# Designing an antibody Fv against a topoisomerase zinc finger protein

The target was a DNA topoisomerase type IA zinc finger domain-containing protein from Bacilli.

Target sequence: MIGTCPKCQHHIVDKGEFLGCDNYPECKFTLPKKWSGKTIPKKNIQELLEKGTTSEIKGFKSKKGKNFNAKLKIVENRVTFDFDK

Starting Fv, numbered sequentially along each chain: VH: EVQLVESGGGVVQPGRSLRLSCAASGFRFDLFGMHWVRQAPGKGLEWVAVIGADGSKKYYADSVKGRFTISRDNSKSTLYLQMNNLRAEDTAVYYCARDLDVDYGDDDLPSSALKYWGQGTLVTVSS VL: QSVLTQPPSVSAAPGQKVTISCSGSSSNIGESDVSWYQQLPGTAPKLLIYDSDERQSGIPDRFSGSKSGTSATLGITGLQTGDEADYYCGTVDVDLDATVFGGGTKLTVL

Predicted structure:
Amino acid sequence: MIGTCPKCQHHIVDKGEFLGCDNYPECKFTLPKKWSGKTIPKKNIQELLEKGTTSEIKGFKSKKGKNFNAKLKIVENRVTFDFDK
Amino acid sequence: EVQLVESGGGVVQPGRSLRLSCAASGFRFDLFGMHWVRQAPGKGLEWVAVIGADGSKKYYADSVKGRFTISRDNSKSTLYLQMNNLRAEDTAVYYCARDLDVDYGDDDLPSSALKYWGQGTLVTVSS
Amino acid sequence: QSVLTQPPSVSAAPGQKVTISCSGSSSNIGESDVSWYQQLPGTAPKLLIYDSDERQSGIPDRFSGSKSGTSATLGITGLQTGDEADYYCGTVDVDLDATVFGGGTKLTVL
Repeated sequence: MIGTCPKCQHHIVDKGEFLGCDNYPECKFTLPKKWSGKTIPKKNIQELLEKGTTSEIKGFKSKKGKNFNAKLKIVENRVTFDFDK
Repeated sequence: EVQLVESGGGVVQPGRSLRLSCAASGFRFDLFGMHWVRQAPGKGLEWVAVIGADGSKKYYADSVKGRFTISRDNSKSTLYLQMNNLRAEDTAVYYCARDLDVDYGDDDLPSSALKYWGQGTLVTVSS
Repeated sequence: QSVLTQPPSVSAAPGQKVTISCSGSSSNIGESDVSWYQQLPGTAPKLLIYDSDERQSGIPDRFSGSKSGTSATLGITGLQTGDEADYYCGTVDVDLDATVFGGGTKLTVL
């Protein structure tokens, strides 16, 4: 068990290609394991589950090869990059 | 078990239209970008189009721009290719294929790796 | 003409080794990782290698990939007759905003 789902209070579990709620299909909430060339640190996964956003994560790499840093945030049932300061 | 099953192929005259479907099962369809790749008889692979997981981002090969439209219905786990103004050079087996990684909406498309492929559906454009 | 260049054919005896090259440019292999696909006669392509050198699950370690500069290589050791197939490299071209493939290489095991 990874943690508690912030959407429905069921468990977030490892689904192989992503982290997801075990109450699927009733709950479609997911988190990345790896994004833009970077394995997401456990600390930041816990931040997402507890707070809906992370501190800045360094070392992402876009598919076009650009290095960048960003926070992550939950939007609906998904995670997206947050470039706001 | 992941399955991708294409349908809608057939024989059509030049200038006509055809709509292909790809039924997906065994994975979270709404999390992945999806592609069409075609292969003319006796020829190599040619990428045709990609659509992002939420349907908002689409890219096309120059050879099909303005004639083909990729779309998806995530509630039905189905990918589509609307092919208009078909030409003889569009004759091919059309495969649907899934991206390697989950599409989180901010990723660049297209992808460098296609993990799962359907069996293909044959489209023949002839007089 | 394919954006990526592969030899049209290669051959070797059972138990031997072959390599299949894939030559691209700075806008594709130079910027992006390479994938390799096996296509057995009458079947759909199957992913062998992703991220230039990672084997897909279930692919034997006889298959390997590498990339250097604007070129990539698929290596196959311990050749078996079941390895006879067409092999394609693929990647992203950042100038075309497209997935691109090589023209394919027919492997014959003699």

Everything said here about structures and binding comes from computation, not measurement.

## CDR-H1 and CDR-L1

The first step, H:L31V, shortened a CDR-H1 leucine that rested against target Phe18, Thr30 and Arg78. Predicted affinity fell, and the starting design remained the incumbent. Valine only grazed those residues, probably because it lacked the reach.

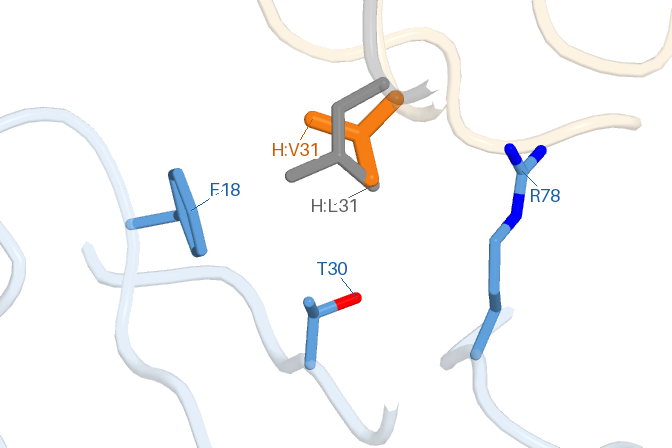
H:L31V beside target Phe18, Thr30 and Arg78, with the old side chain gray, the new one orange and the target blue. These views use one predicted model apiece and draw its polar contacts as dashes; only those that persist from model to model count as bonds in the text.

L:S32R replaced a CDR-L1 serine that brushed target Lys63. The variant was a better predicted binder and became the incumbent. Arginine also only brushed Lys63, so the benefit may have been indirect. H:Tyr104 gained a hydrogen bond to target Thr30 and H:Asp106 bonded to Ser36, although some other CDR-H3 contacts disappeared.

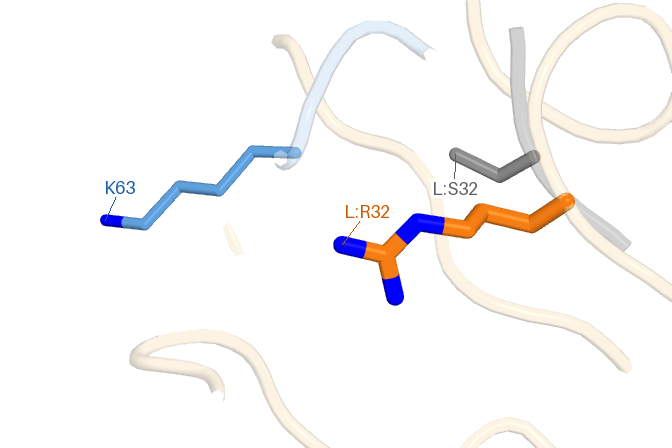
L:S32R near target Lys63.

H:F32I removed the CDR-H1 ring lying against target Glu17. This design was predicted to bind far worse and was dropped. No reliable binding arrangement emerged, but a flat aromatic face may fit here better than a branched side chain.

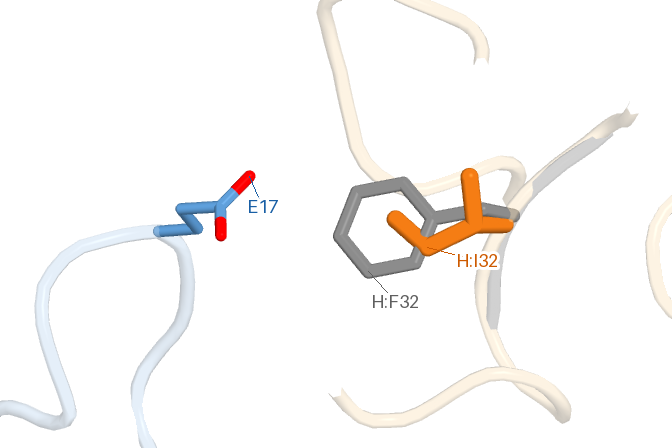
H:F32I beside target Glu17.

## CDR-H3 and its surroundings

H:D106E lengthened an aspartate that touched target Trp35 and Ser36 and hydrogen-bonded to the latter. Predicted affinity held about level, and the incumbent stayed. Glutamate kept the packing and the bond to Ser36's backbone, suggesting that either acid could serve.

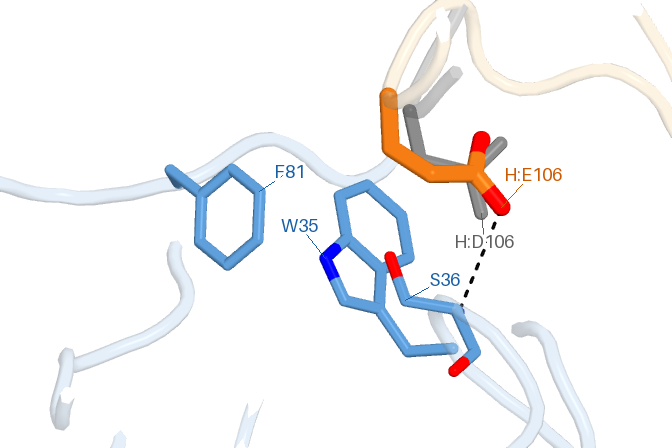
H:D106E with target Trp35, Ser36 and Phe81.

Next came H:Y104L. The tyrosine had nestled against target Leu31, Pro32 and Trp35, hydrogen-bonding to Thr30, Leu31's backbone and, through its own backbone, Arg78. The variant was a poorer predicted binder and was set aside. Leucine retained only the Pro32 and Trp35 contacts, and H:Arg28 and H:Asp106 lost hydrogen bonds too. Giving up polar contacts without replacing them was the likely cost.

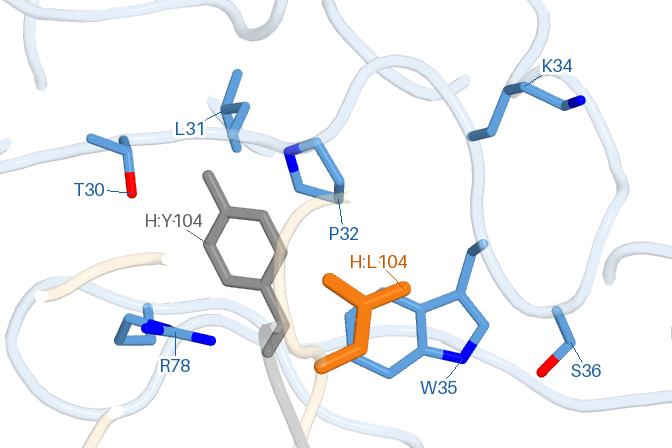
H:Y104L amid target Thr30, Leu31, Pro32, Trp35 and Arg78.

H:Y104K put a flexible, positively charged side chain in place of the same tyrosine. Predicted affinity fell, leaving the incumbent unchanged. Lysine likewise touched Pro32 and Trp35 but formed no hydrogen bonds to the target. Its charge may also have been unwelcome near target Lys34 and Arg78.

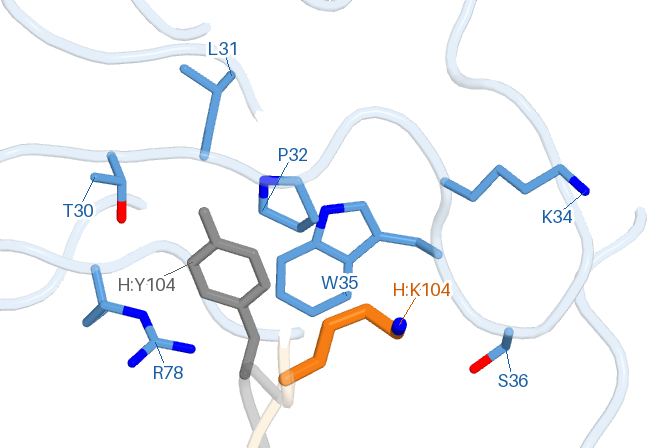
H:Y104K with target Pro32, Lys34, Trp35 and Arg78.

H:L31K + H:Y104G + H:K115V changed that tyrosine, the leucine on target Phe18, and a lysine salt-bridged to target Glu17. The combination was predicted to bind far worse and was discarded. Its placement on the target was uncertain. Disturbing several anchors at once was probably too much, though no single substitution could be blamed.

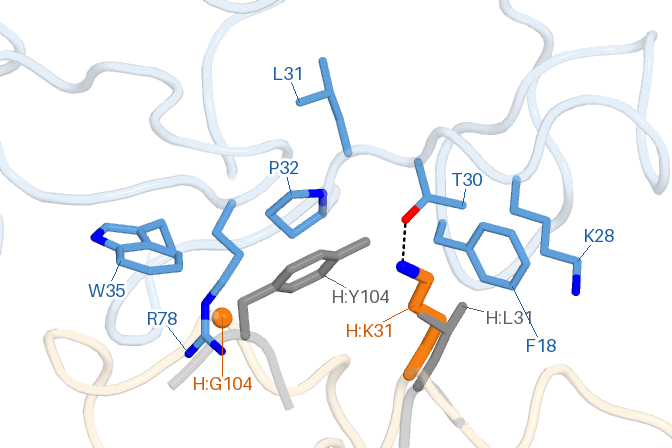
H:Y104G and H:L31K near target Phe18, Thr30, Pro32 and Trp35.

H:D107G stripped the side chain from an aspartate with no lasting target contact in the incumbent. Predicted binding was essentially unchanged, and glycine was not adopted. It made no stable contact either, and H:Leu109 slipped off target Lys63. The aspartate apparently contributed little.

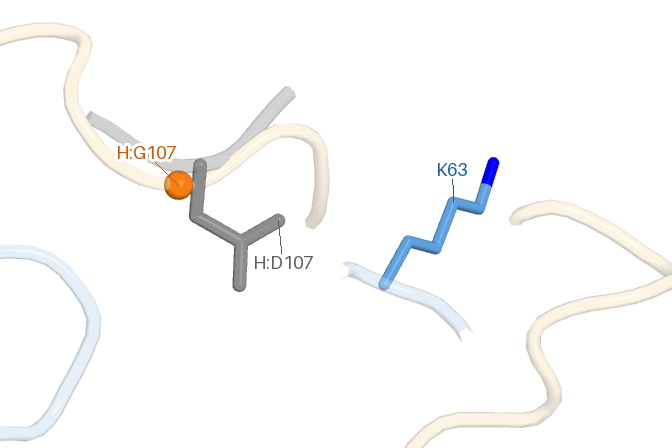
H:D107G near target Lys63.

H:R98Y replaced the arginine at the base of CDR-H3, which also formed a salt bridge with target Glu17. Predicted affinity fell sharply, so arginine stayed. Tyrosine did not engage the target, and H:Asp106 lost its packing against Ser36. A neutral ring presumably could not replace the charge pairing.

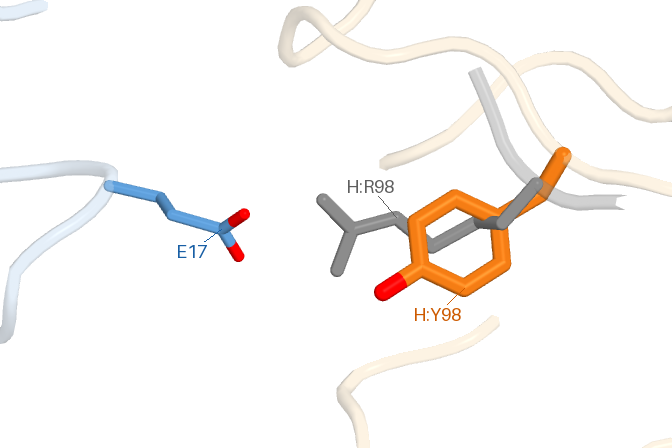
H:R98Y beside target Glu17.

## Across the heavy and light chain loops

H:F32W + H:D108R enlarged the ring on target Glu17 and reversed the charge of a CDR-H3 aspartate that had no consistent partner. The pair was predicted to bind better and became the incumbent. Tryptophan covered target Phe18 as well as Glu17, arginine reached Ser36, and H:Leu109 traded packing on Lys63 for a backbone hydrogen bond. Either larger side chain could have helped by extending the interface.

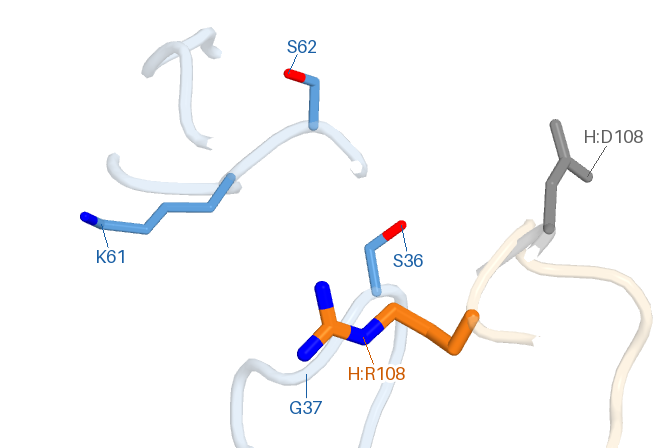
H:D108R with target Ser36, Gly37, Lys61 and Ser62, the old binder overlaid on the new pose.

The next step was H:Y104D + H:D107Q + L:E31V. The tyrosine still contacted target Thr30, Leu31, Pro32 and Trp35, while the aspartate skimmed Lys63 and the CDR-L1 glutamate skimmed Lys64 and Gly65. Predicted affinity rose, and all three were carried forward.

H:Asp104 kept the Pro32 and Trp35 contacts and, unlike leucine or lysine, found a new hydrogen bond, to the backbone of target Ser36. Its charge may also have suited this basic region. L:Val31 settled against target Lys64, while H:Gln107 had no regular partner. The credit could not be divided among them.

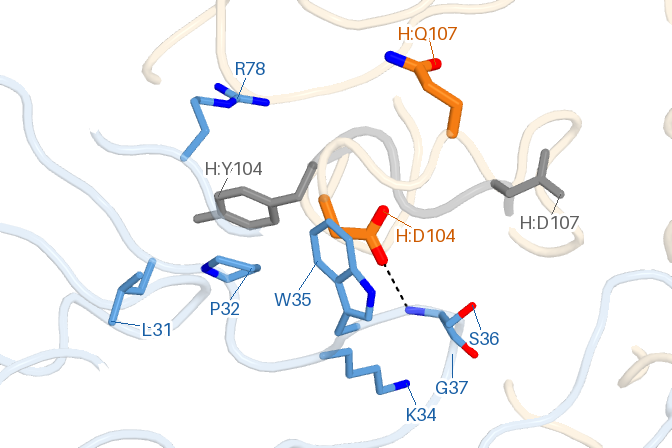
H:Y104D and H:D107Q near target Pro32, Lys34, Trp35 and Ser36.

L:S52N changed a CDR-L2 serine that had no persistent contact with the target. The result was a better predicted binder and the new incumbent. Asparagine made no such contact either, but H:Arg108 gained a hydrogen bond to the backbone of target Ser62. A shift in loop positioning might explain this, though the contacts did not show how.

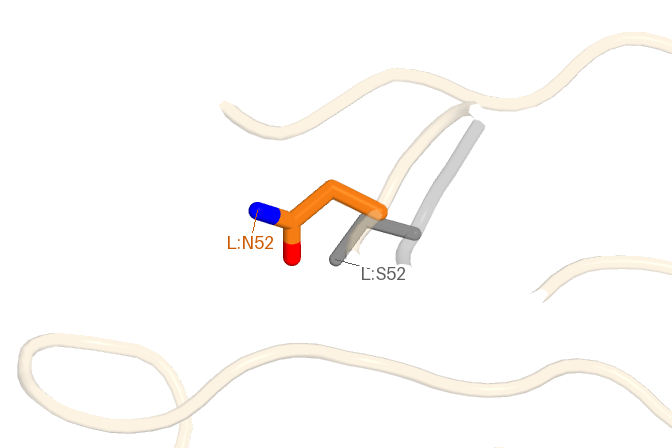
L:S52N, with no target residue close enough to draw.

H:W32F + H:R108D + L:R32Q restored two starting residues and replaced the CDR-L1 arginine. H:Trp32 had covered target Glu17 and Phe18, H:Arg108 had contacted Ser36, Gly37, Lys61 and Ser62, and L:Arg32 had bonded to Lys63's backbone. Predicted affinity dropped steeply, and the incumbent stood.

Phenylalanine lost Phe18, aspartate touched only Lys64, and glutamine preserved the backbone bond. The salt bridge from H:Asp101 to target Lys34 and the hydrogen bond from H:Tyr59 to Lys63 also vanished. These combined losses probably mattered, but could not be pinned on one substitution.

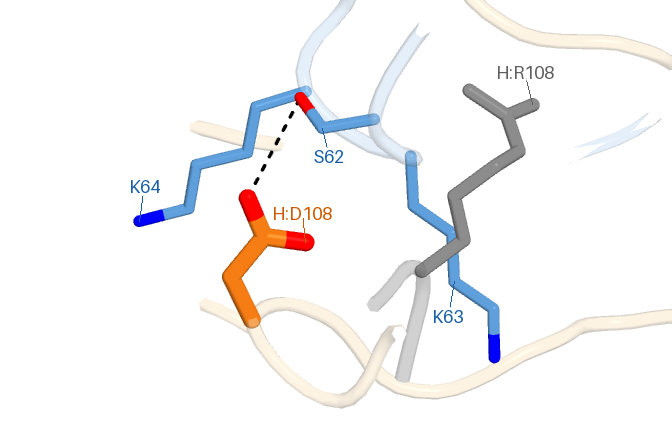
H:R108D with target Ser62, Lys63 and Lys64, the old binder overlaid on the new pose.

H:R28D + H:L31M altered two CDR-H1 residues resting on target Phe18. The arginine also lay against Tyr24 and hydrogen-bonded to Lys28's backbone. This was a much poorer predicted binder and was not kept. No dependable pose was found. Aspartate's short reach and opposite charge were plausible causes, but methionine may have contributed.

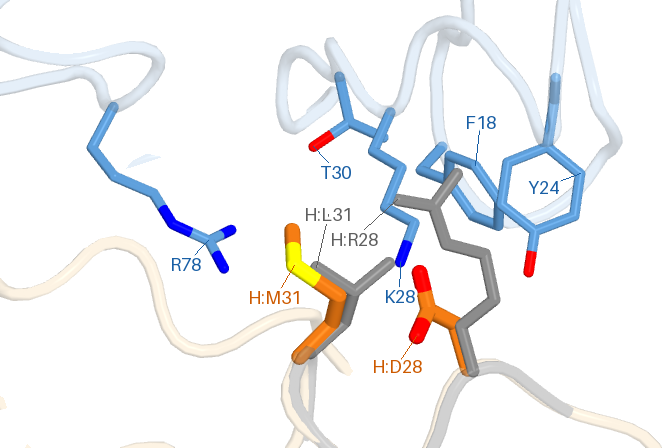
H:R28D + H:L31M near target Phe18, Tyr24 and Lys28, the variant overlaid on the earlier design's pose.

H:K115F + L:V31D + L:R32Q replaced the lysine paired with target Glu17, the valine now just brushing Lys64 and Gly65, and the arginine bonded to Lys63's backbone. The variant was predicted to bind far worse, so the incumbent remained.

Phenylalanine gave up the salt bridge, aspartate made only glancing contacts, and glutamine again kept the backbone bond. The missing bridge was a likely cause. However, L:R32Q appeared in two sharply weaker predicted binders and was never tried alone, so it also remained suspect.

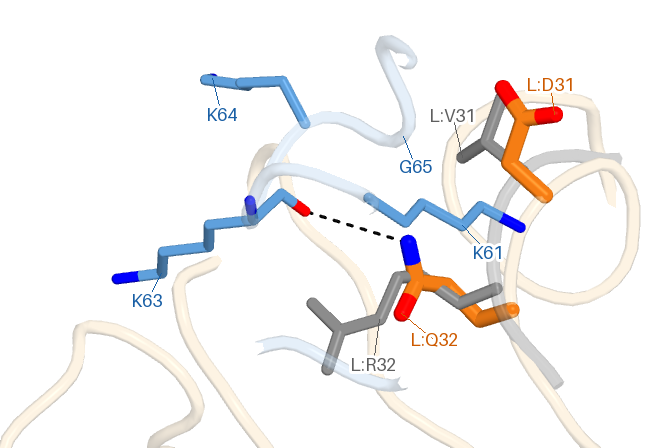
L:R32Q and L:V31D near target Lys61, Lys63, Lys64 and Gly65.

## The whole interface

The best design came from the L:S52N step and also carried H:F32W + H:Y104D + H:D107Q + H:D108R + L:E31V + L:S32R. It was a far better predicted binder than the start, with a confidently modelled interface.

Final Fv: VH: EVQLVESGGGVVQPGRSLRLSCAASGFRFDLWGMHWVRQAPGKGLEWVAVIGADGSKKYYADSVKGRFTISRDNSKSTLYLQMNNLRAEDTAVYYCARDLDVDDGDQRLPSSALKYWGQGTLVTVSS VL: QSVLTQPPSVSAAPGQKVTISCSGSSSNIGVRDVSWYQQLPGTAPKLLIYDNDERQSGIPDRFSGSKSGTSATLGITGLQTGDEADYYCGTVDVDLDATVFGGGTKLTVL

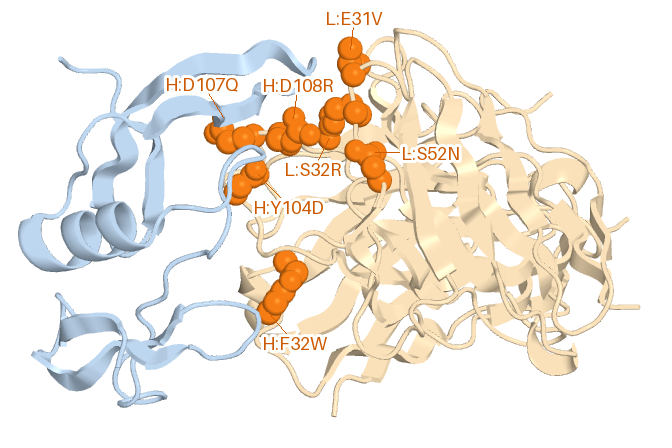
The final complex, with the target pale blue, the binder pale orange and side chains that differ from the start as orange spheres.

Around target Glu17, the predictions favored positive partners at H:Arg98 and H:Lys115, with the clearest evidence for the arginine. The neighboring Phe18 and Tyr24 patch suited an aromatic at H:32, leucine at H:31 and a long arginine at H:28.

Along target Lys34 to Gly37, they favored designs with polar CDR-H3 residues: H:Asp104 bonding to the backbone, H:Gln107 packing on Trp35, and H:Arg108 stretching to Ser62. Acids met the target's lysines, with H:Asp101 and L:Asp51 at Lys34 and L:Asp97 at Lys63, although these were never varied. L:Arg32 and L:Asn52 each raised predicted affinity, perhaps indirectly.

The predictions argued against removing Glu17's charged partners, putting valine at H:31 or isoleucine at H:32, and giving H:104 a side chain that packed without hydrogen-bonding to the target.